# Design review: a nanobody against a Spirulina subsalsa response regulator

Target, a response regulator from Spirulina subsalsa (possibly a single domain of it): MSQVLIIDQSPSFRQKLASLLQSCNCSVVEAEDGLEAQVKFAEHLPDLVITDTIVPSLNGYQFCTWLRNHPHWNQVPVVFCSNRNTEFDRMWGLKKGANAYVVKSAMSQELPPILAILLRSGMQVKQVA

Starting nanobody (VHH): QVQLVEYGGGSVQAGGYLRLSCVASGSIDEDTLMGWYRQAPGKERELVASIAIDGDAWYADSVKGRFTISRDNAKNTVYLQMNSLKPEDTAVYYCAAYNRLKDEKIYWGQGTQVTVSS

Backbone model:
């Protein structure tokens, strides 16, 4: 069973995302900000991270950079899941090392196939959702 | 609030060069990306280059190696150096500003025409 860390400041959104992930046979670890996420990542060693771009303390871009600069965790898949949907958002998310960018309104359709790809082999697949 | 004014558009022959500039008025913070979009006739507006306040830059594959984006933070100005121009680069070029952590709105300039003749 794959373990996914989700990072989002909204409790209602975390509950919705956790339910979707559980239907995909994933266990979920939750964090509401980037600093909590760093602690929980080191404690649980999740197989994948899903993060909003804007979260308190350490934003999603900074969290992604932290993982990519880590000597042991630099290959862990990261998916941005955000309401922001400009080309600036998508291009900078991928430039900072994320494997996918998903808009929250489309997550129920787009996220399950992305998880299947990213969790199947640990492949690093960059794509624009 | 940000206002953007583009300069430097014009007509050139294929293989030529142009330099666009964009002067911003208003506050540009460390989380604001500046960039250039272009829109050719009958096509959607597309992002071709962007730059962060620290100079970190991104380029679309279609312009990589030919276009260079740069910024002068003291003058609140962003430049697009366009070398080895092709007829396919003919478009209206728009300066854009976007704060990736605050306002979801893209601020646009008025656009400047670039025409590349064969």
């Amino acid at each position: 069973m794959s373990q996914v860390l989700i990072i989002d400041q909204s409790p209602s959104f975390r509950q919705k995302l956790a339910s979707l992930l559980q239907s995909c046979n994933c266990s979920v670890v939750e964090a509401e900000d980037g600093l909590e996420a760093q602690v929980k990542f080191a404690e649980h060693l999740p197989d994948l991270v899903i993060t909003d771009t804007i979260v308190p303390s350490l934003n999603g871009y900074q969290f992604c950079t932290w993982l990519r600069n880590h000597p042991h965790w630099n290959q862990v898949p990261v998916v941005f899941c955000s309401n922001r949907n400009t080309e600036f958002d998508r291009m900078w998310g991928l430039k900072k090392g994320a494997n996918a960018y998903v808009v929250k309104s489309a997550m129920s359709q787009e996220l399950p196939p992305i998880l299947a790809i990213l969790l199947r082999s640990g492949m690093q697949v960059k794509q624009v959702a | 609030q940000v206002q953007l004014v583009e300069y430097g558009g014009g007509s050139v022959q294929a293989g030529g060069y142009l330099r666009l500039s964009c002067v911003a008025s208003g506050s540009i913070d460390e989380d604001t990306l500046m960039g250039w979009y272009r829109q050719a006739p009958g096509k959607e507006r597309e992002l071709v280059a962007s730059i962060a306040i620290d100079g970190d830059a991104w380029y679309a594959d279609s312009v990589k190696g030919r276009f260079t984006i740069s910024r002068d933070n003291a003058k609140n100005t962003v430049y697009l150096q366009m070398n080895s121009l092709k007829p396919e680069d003919t478009a209206v070029y728009y300066c854009a500003a976007y704060n990736r952590l605050k306002d979801e709105k893209i601020y646009w300039g008025q656009g400047t025409q670039v025409t590349v003749s064969s």

The site comprised the target's helical residues Tyr61, Glu87, Phe88, Asp89, Met91, Trp92, Lys95 and Lys96, and its loop residues Thr53, Ile54, Asn59, Arg84 and Thr86. It offered an aromatic patch bordered by charges. The nanobody met it with all three CDR loops and part of the framework. Numbering is sequential along each chain and follows no antibody scheme.

All structures and binding outcomes here were computed, and none was measured.

## Trial 1: E104G and K105R

Both changes lay in the binder's CDR3, where Glu104 only grazed the target's Arg84 and Lys105 had no lasting contact. Predicted affinity improved over the starting design, and both were carried forward.

Gly104 still only grazed Arg84, and Arg105 found no steady partner, so the contacts did not explain the gain. Neither change could be credited alone.

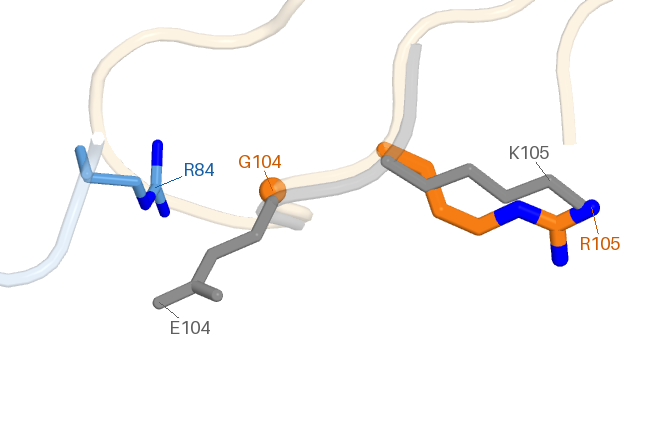
E104G and K105R near target Arg84, with old side chains in gray, new ones in orange and target residues in blue. Dashes in these pictures mark polar contacts in a single prediction; the text goes by what most predictions agree on, which may be fewer bonds.

## Trial 2: M34L and R100L

The binder's Met34, in CDR1, brushed the target's Phe88. Arg100, in CDR3, lay against target Tyr61 and hydrogen-bonded to Arg84 through its backbone. With both changes included, the binder was expected to outbind the best design so far, and both were kept.

Leu34 remained marginal, while Leu100 preserved the earlier contacts and also reached Trp92. Leucine plausibly fitted between these target aromatics and removed a positive charge near Arg84, although M34L may have contributed too.

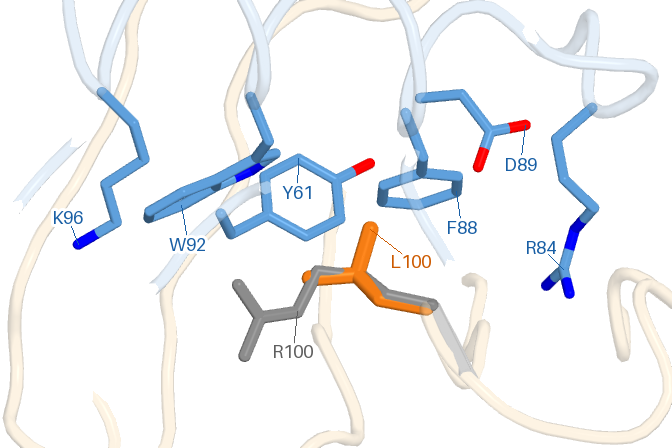
R100L with target Tyr61, Arg84, Phe88, Asp89, Trp92 and Lys96.

## Trial 3: G104D

The binder's Gly104 sat at the fringe of the interface, just within reach of target Arg84. Aspartate there left predicted affinity about as it was, so glycine stayed.

Asp104 made the same faint contact and formed no salt bridge. This suggested that shedding a negative charge at 104 had not driven the gain in trial 1.

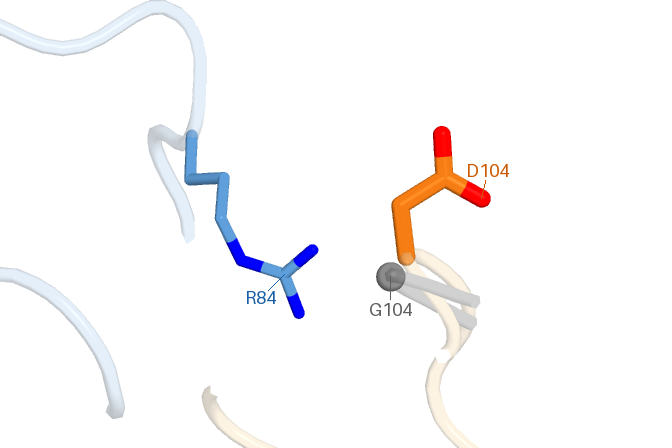
G104D beside target Arg84.

## Trial 4: Y98S and I106N

In CDR3, Tyr98 hydrogen-bonded to the target's Arg84 and Asp89 and rested against Thr86, Phe88 and Asp89. Binder Ile106 also covered Thr86 and Phe88. Predicted affinity fell far below that of the best design so far, and the pair was dropped.

Ser98 retained only Phe88, probably being too short to reach the charged partners. Asn106 kept its neighbours but offered them a polar amide. Either change could have been costly, though the visible losses were at 98.

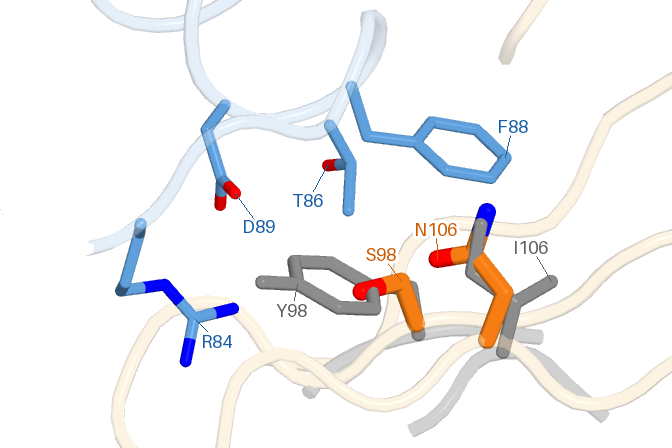
Y98S and I106N with target Arg84, Thr86, Phe88 and Asp89.

## Trial 5: S50A

The binder's Ser50, in CDR2, lay against target Phe88. Its hydrogen bond to Trp92 in the starting design was no longer present by this stage. With alanine in its place, the binder was predicted to beat the best design so far, and the change was adopted.

Ala50 touched the same ring. Burying a hydroxyl without a partner is costly, so a plain methyl group probably suited this nonpolar spot better.

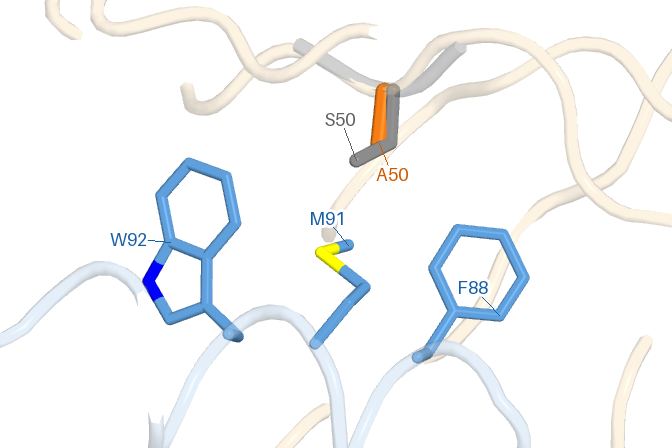
S50A with target Phe88, Met91 and Trp92.

## Trial 6: A96Y and N99I

Binder Ala96, at the base of CDR3, contacted target Phe88, and Asn99 made a backbone hydrogen bond to Arg84. The pair sharply weakened predicted affinity and was discarded.

The variant could not be placed reliably on the target, so its contacts were unknown. Tyrosine may have crowded Phe88, or the branched isoleucine may have distorted the loop.

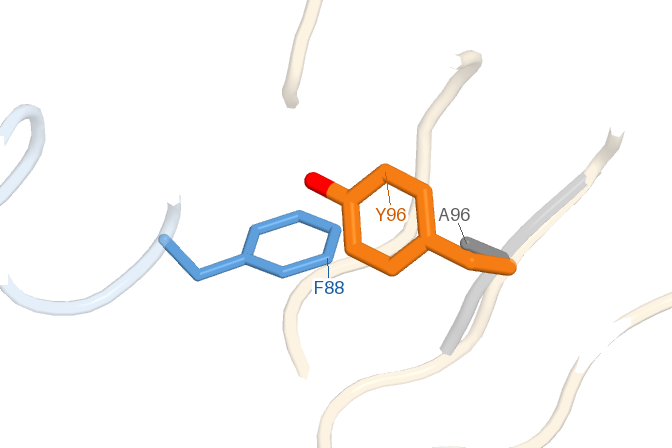
A96Y near target Phe88, with the variant laid onto the earlier design's pose.

## Trial 7: W58Y and I106E

The binder's Trp58, in CDR2, spanned target Met91, Trp92 and Lys95, while Ile106 lay on Thr86 and Phe88. Modelled affinity declined from the best design so far, and neither change was kept.

Both new residues held the same partners. Binder Tyr37 even gained contact with target Glu87, as did Ala50 with Trp92. The contacts therefore did not explain the decline, though a smaller ring at 58 or a carboxylate against Phe88 might have.

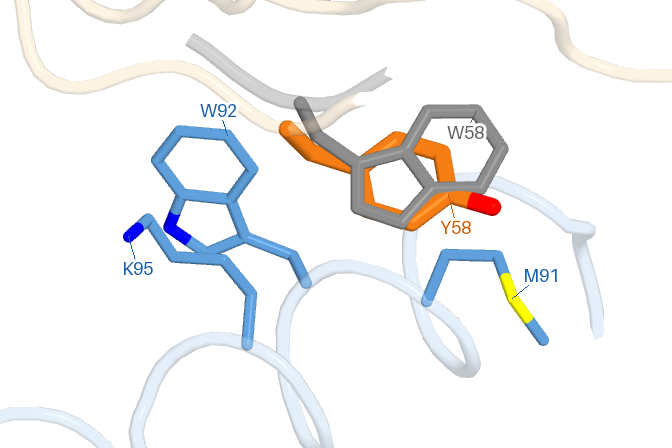
W58Y with target Met91, Trp92 and Lys95.

## Trial 8: L33F and L100F

Binder Leu33, in CDR1, touched target Phe88 and Trp92. Leu100 touched Tyr61 and Trp92, with its backbone bonded to Arg84. With phenylalanine at both positions, the binder was expected to fall far short of the best design so far, so the leucines stayed.

Phe33 kept both partners, but Phe100 lost Trp92. Binder Trp58 also lost Trp92 and Lys95, and Asn99 lost its backbone bond to Arg84. One or both rings probably shifted the binder out of its close fit.

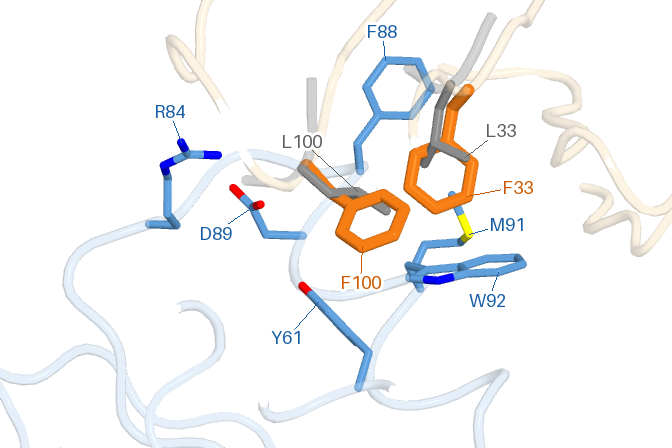
L100F and L33F with target Tyr61, Arg84, Phe88, Asp89, Met91 and Trp92.

## Trial 9: A96K and Y98F

Binder Ala96 adjoined target Phe88. Tyr98 lay across Arg84, Thr86, Phe88 and Asp89, hydrogen-bonding to the two charged residues. The changes greatly weakened predicted affinity and were rejected.

No dependable binding arrangement emerged. Lysine would bring length and charge to a nonpolar spot, and phenylalanine lacks tyrosine's hydroxyl, but this trial could not separate the two effects.

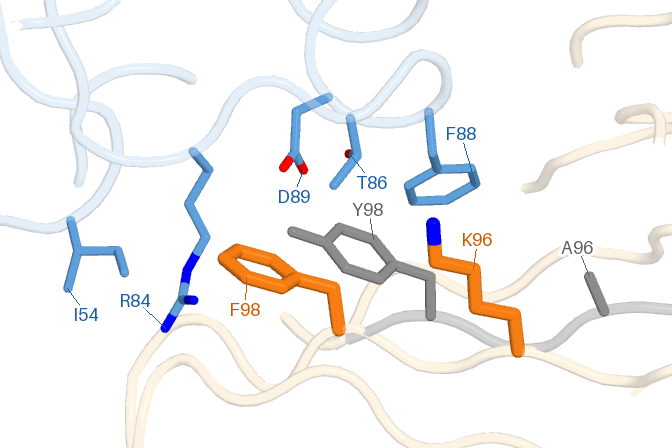
Y98F and A96K with target Ile54, Arg84, Thr86, Phe88 and Asp89.

## Trial 10: A50S and L101F

Binder Ala50 sat on target Phe88, and Leu101, in CDR3, on Asn59 and Tyr61. Predicted affinity dropped below that of the best design so far, which was retained.

Ser50 still touched Phe88, while Phe101 added Ile54 to the earlier partners. Because A50S undid the change from trial 5, it could have accounted for the decline, leaving the effect of L101F uncertain.

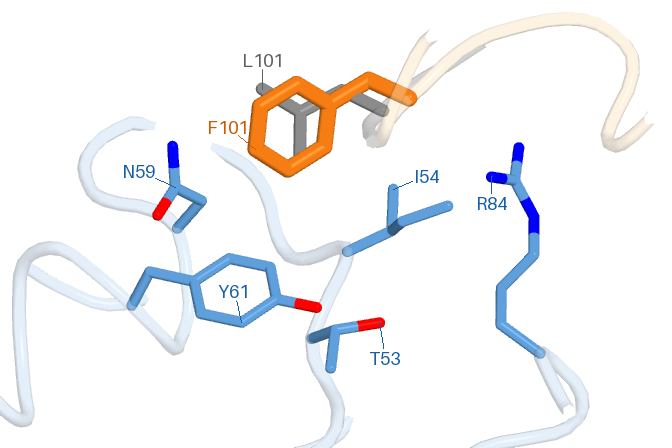
L101F with target Thr53, Ile54, Asn59, Tyr61 and Arg84.

## Trial 11: A50S and W58Y

These CDR2 changes replaced Ala50, next to target Phe88, and Trp58, which covered Met91, Trp92 and Lys95. A binder carrying both was predicted to trail the best design so far by a wide margin, and it was set aside.

Ser50 stayed on Phe88, but Tyr58 lost Lys95. Tyrosine had reached that lysine in trial 7, so the loss was not inevitable. The restored hydroxyl and the smaller ring may have compounded each other.

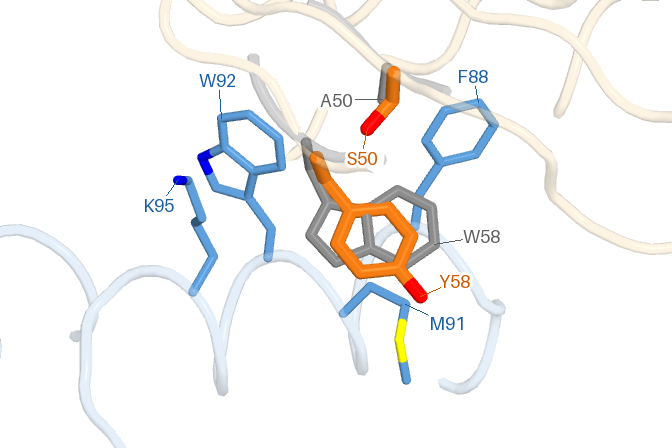
W58Y and A50S with target Phe88, Met91, Trp92 and Lys95.

## Trial 12: L33A

The binder's Leu33 bridged the target's Phe88 and Trp92. Shortening it to alanine cut predicted affinity steeply, and leucine was kept.

Ala33 reached only Phe88, and binder Trp58 again lost Trp92 and Lys95. Leucine seemed to fill a space that supported the neighbouring contacts. Together with trial 8, this pointed to a medium-sized side chain, although only alanine was tested alone.

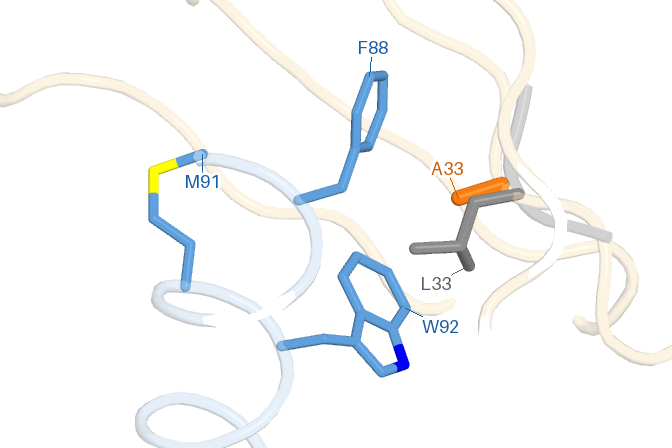
L33A with target Phe88, Met91 and Trp92.

## Trial 13: A50S and A96G

Binder Ala50 and Ala96 both bordered target Phe88. Computed affinity was far lower than for the best design so far, and both alanines stayed.

The variant had no reliable placement on the target. Glycine may have left a gap or loosened the base of CDR3, adding to the cost of serine. Larger and smaller replacements at 96 had all fared poorly, suggesting a close fit for alanine, but each had come with another change.

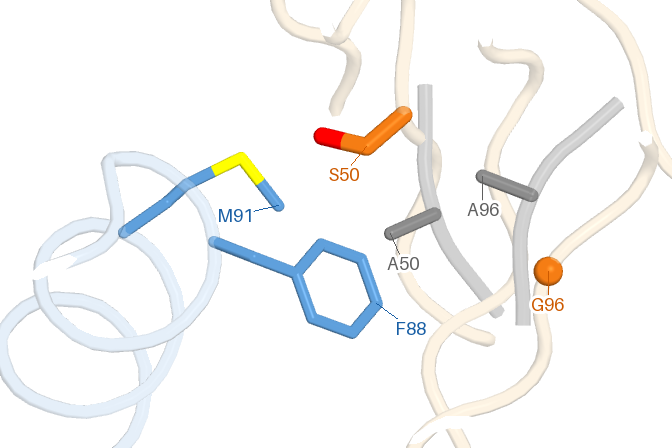
A50S and A96G with target Phe88 and Met91.

## Trial 14: Y98R

Binder Tyr98 joined hydrogen bonds to target Arg84 and Asp89 with a broad contact extending over Thr86 and Phe88. With arginine there, the binder was expected to perform far worse than the best design so far, and the change was not kept.

Arg98 formed a salt bridge with Asp89 and still touched Phe88. However, it lost the hydrogen bond to Arg84 and the contact with Thr86, and placed positive charge beside Arg84. A neutral ring with a hydroxyl appeared better matched to these oppositely charged neighbours, consistent with the serine and phenylalanine variants.

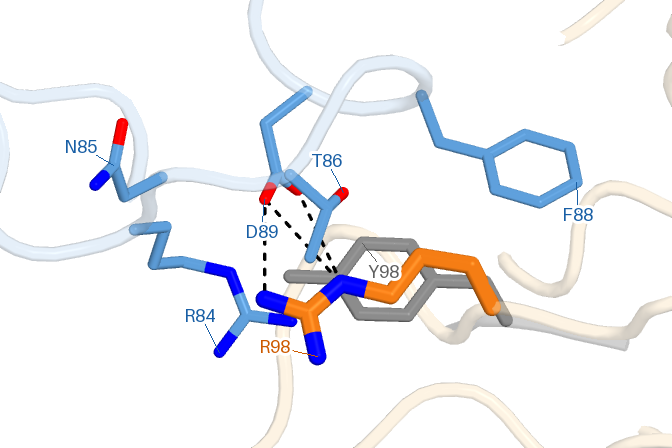
Y98R with target Arg84, Asn85, Thr86, Phe88 and Asp89.

## Trial 15: D56L and D103Y

Binder Asp56, in CDR2, leaned on target Trp92 and formed salt bridges with Lys95 and Lys96. Asp103, in CDR3, only skimmed Arg84. The pair lowered predicted affinity severely and was dropped.

Leu56 touched Trp92 and Lys95 but could form no salt bridge, and binder Trp58 lost its hold on those same residues. Tyr103 reached target Ile54. The lost charge pairing was the likeliest cause, though D103Y could have shared in the effect.

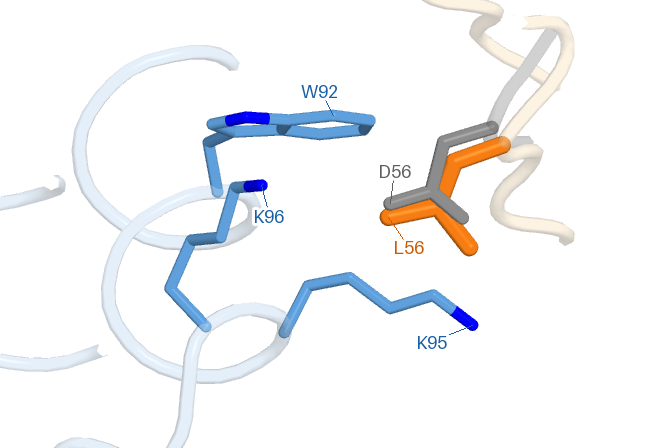
D56L with target Trp92, Lys95 and Lys96.

## The resulting design

The best design overall came from trial 5 and carried M34L, S50A, R100L, E104G and K105R. It was predicted to bind far better than the starting nanobody, with a confidently modelled interface.

Final sequence: QVQLVEYGGGSVQAGGYLRLSCVASGSIDEDTLLGWYRQAPGKERELVAAIAIDGDAWYADSVKGRFTISRDNAKNTVYLQMNSLKPEDTAVYYCAAYNLLKDGRIYWGQGTQVTVSS

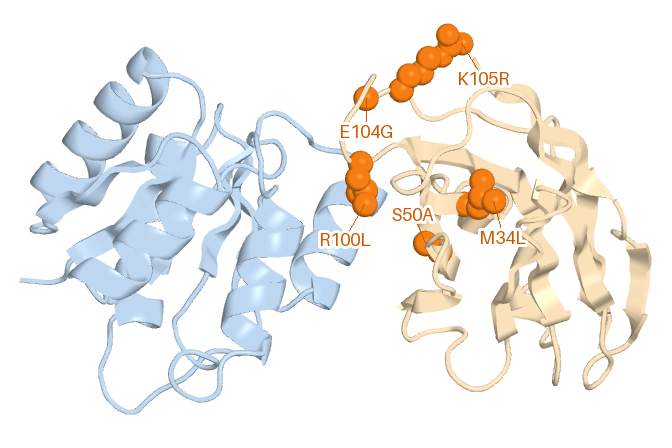
The whole final complex, with the target in pale blue, the binder in pale orange and side chains that differ from the start as orange spheres.

## What this target wants from a binder

The predictions favored a close nonpolar fit around the target's Phe88 and Trp92. That meant leucine at binder position 33, alanine at 50 and, less certainly, alanine at 96, leucine at 100 and isoleucine at 106. Framework Tyr37 and Leu47 also lined Phe88 but were never varied.

Around that core, the favored binder placed Tyr98 against target Arg84 and Asp89, Asp56 against Lys95 and Lys96, and Trp58 across Met91, Trp92 and Lys95. Its CDR3 backbone bonded to Arg84 at positions 99, 100 and 102, and Leu101 covered Asn59 and Tyr61. Position 104 accepted either glycine or aspartate.

The clearest changes to avoid were alanine at 33, serine at 50 and arginine at 98. Paired changes also cautioned against added bulk at 33, 96 or 100, polar residues at 106, a smaller ring at 58 and loss of the negative charge at 56.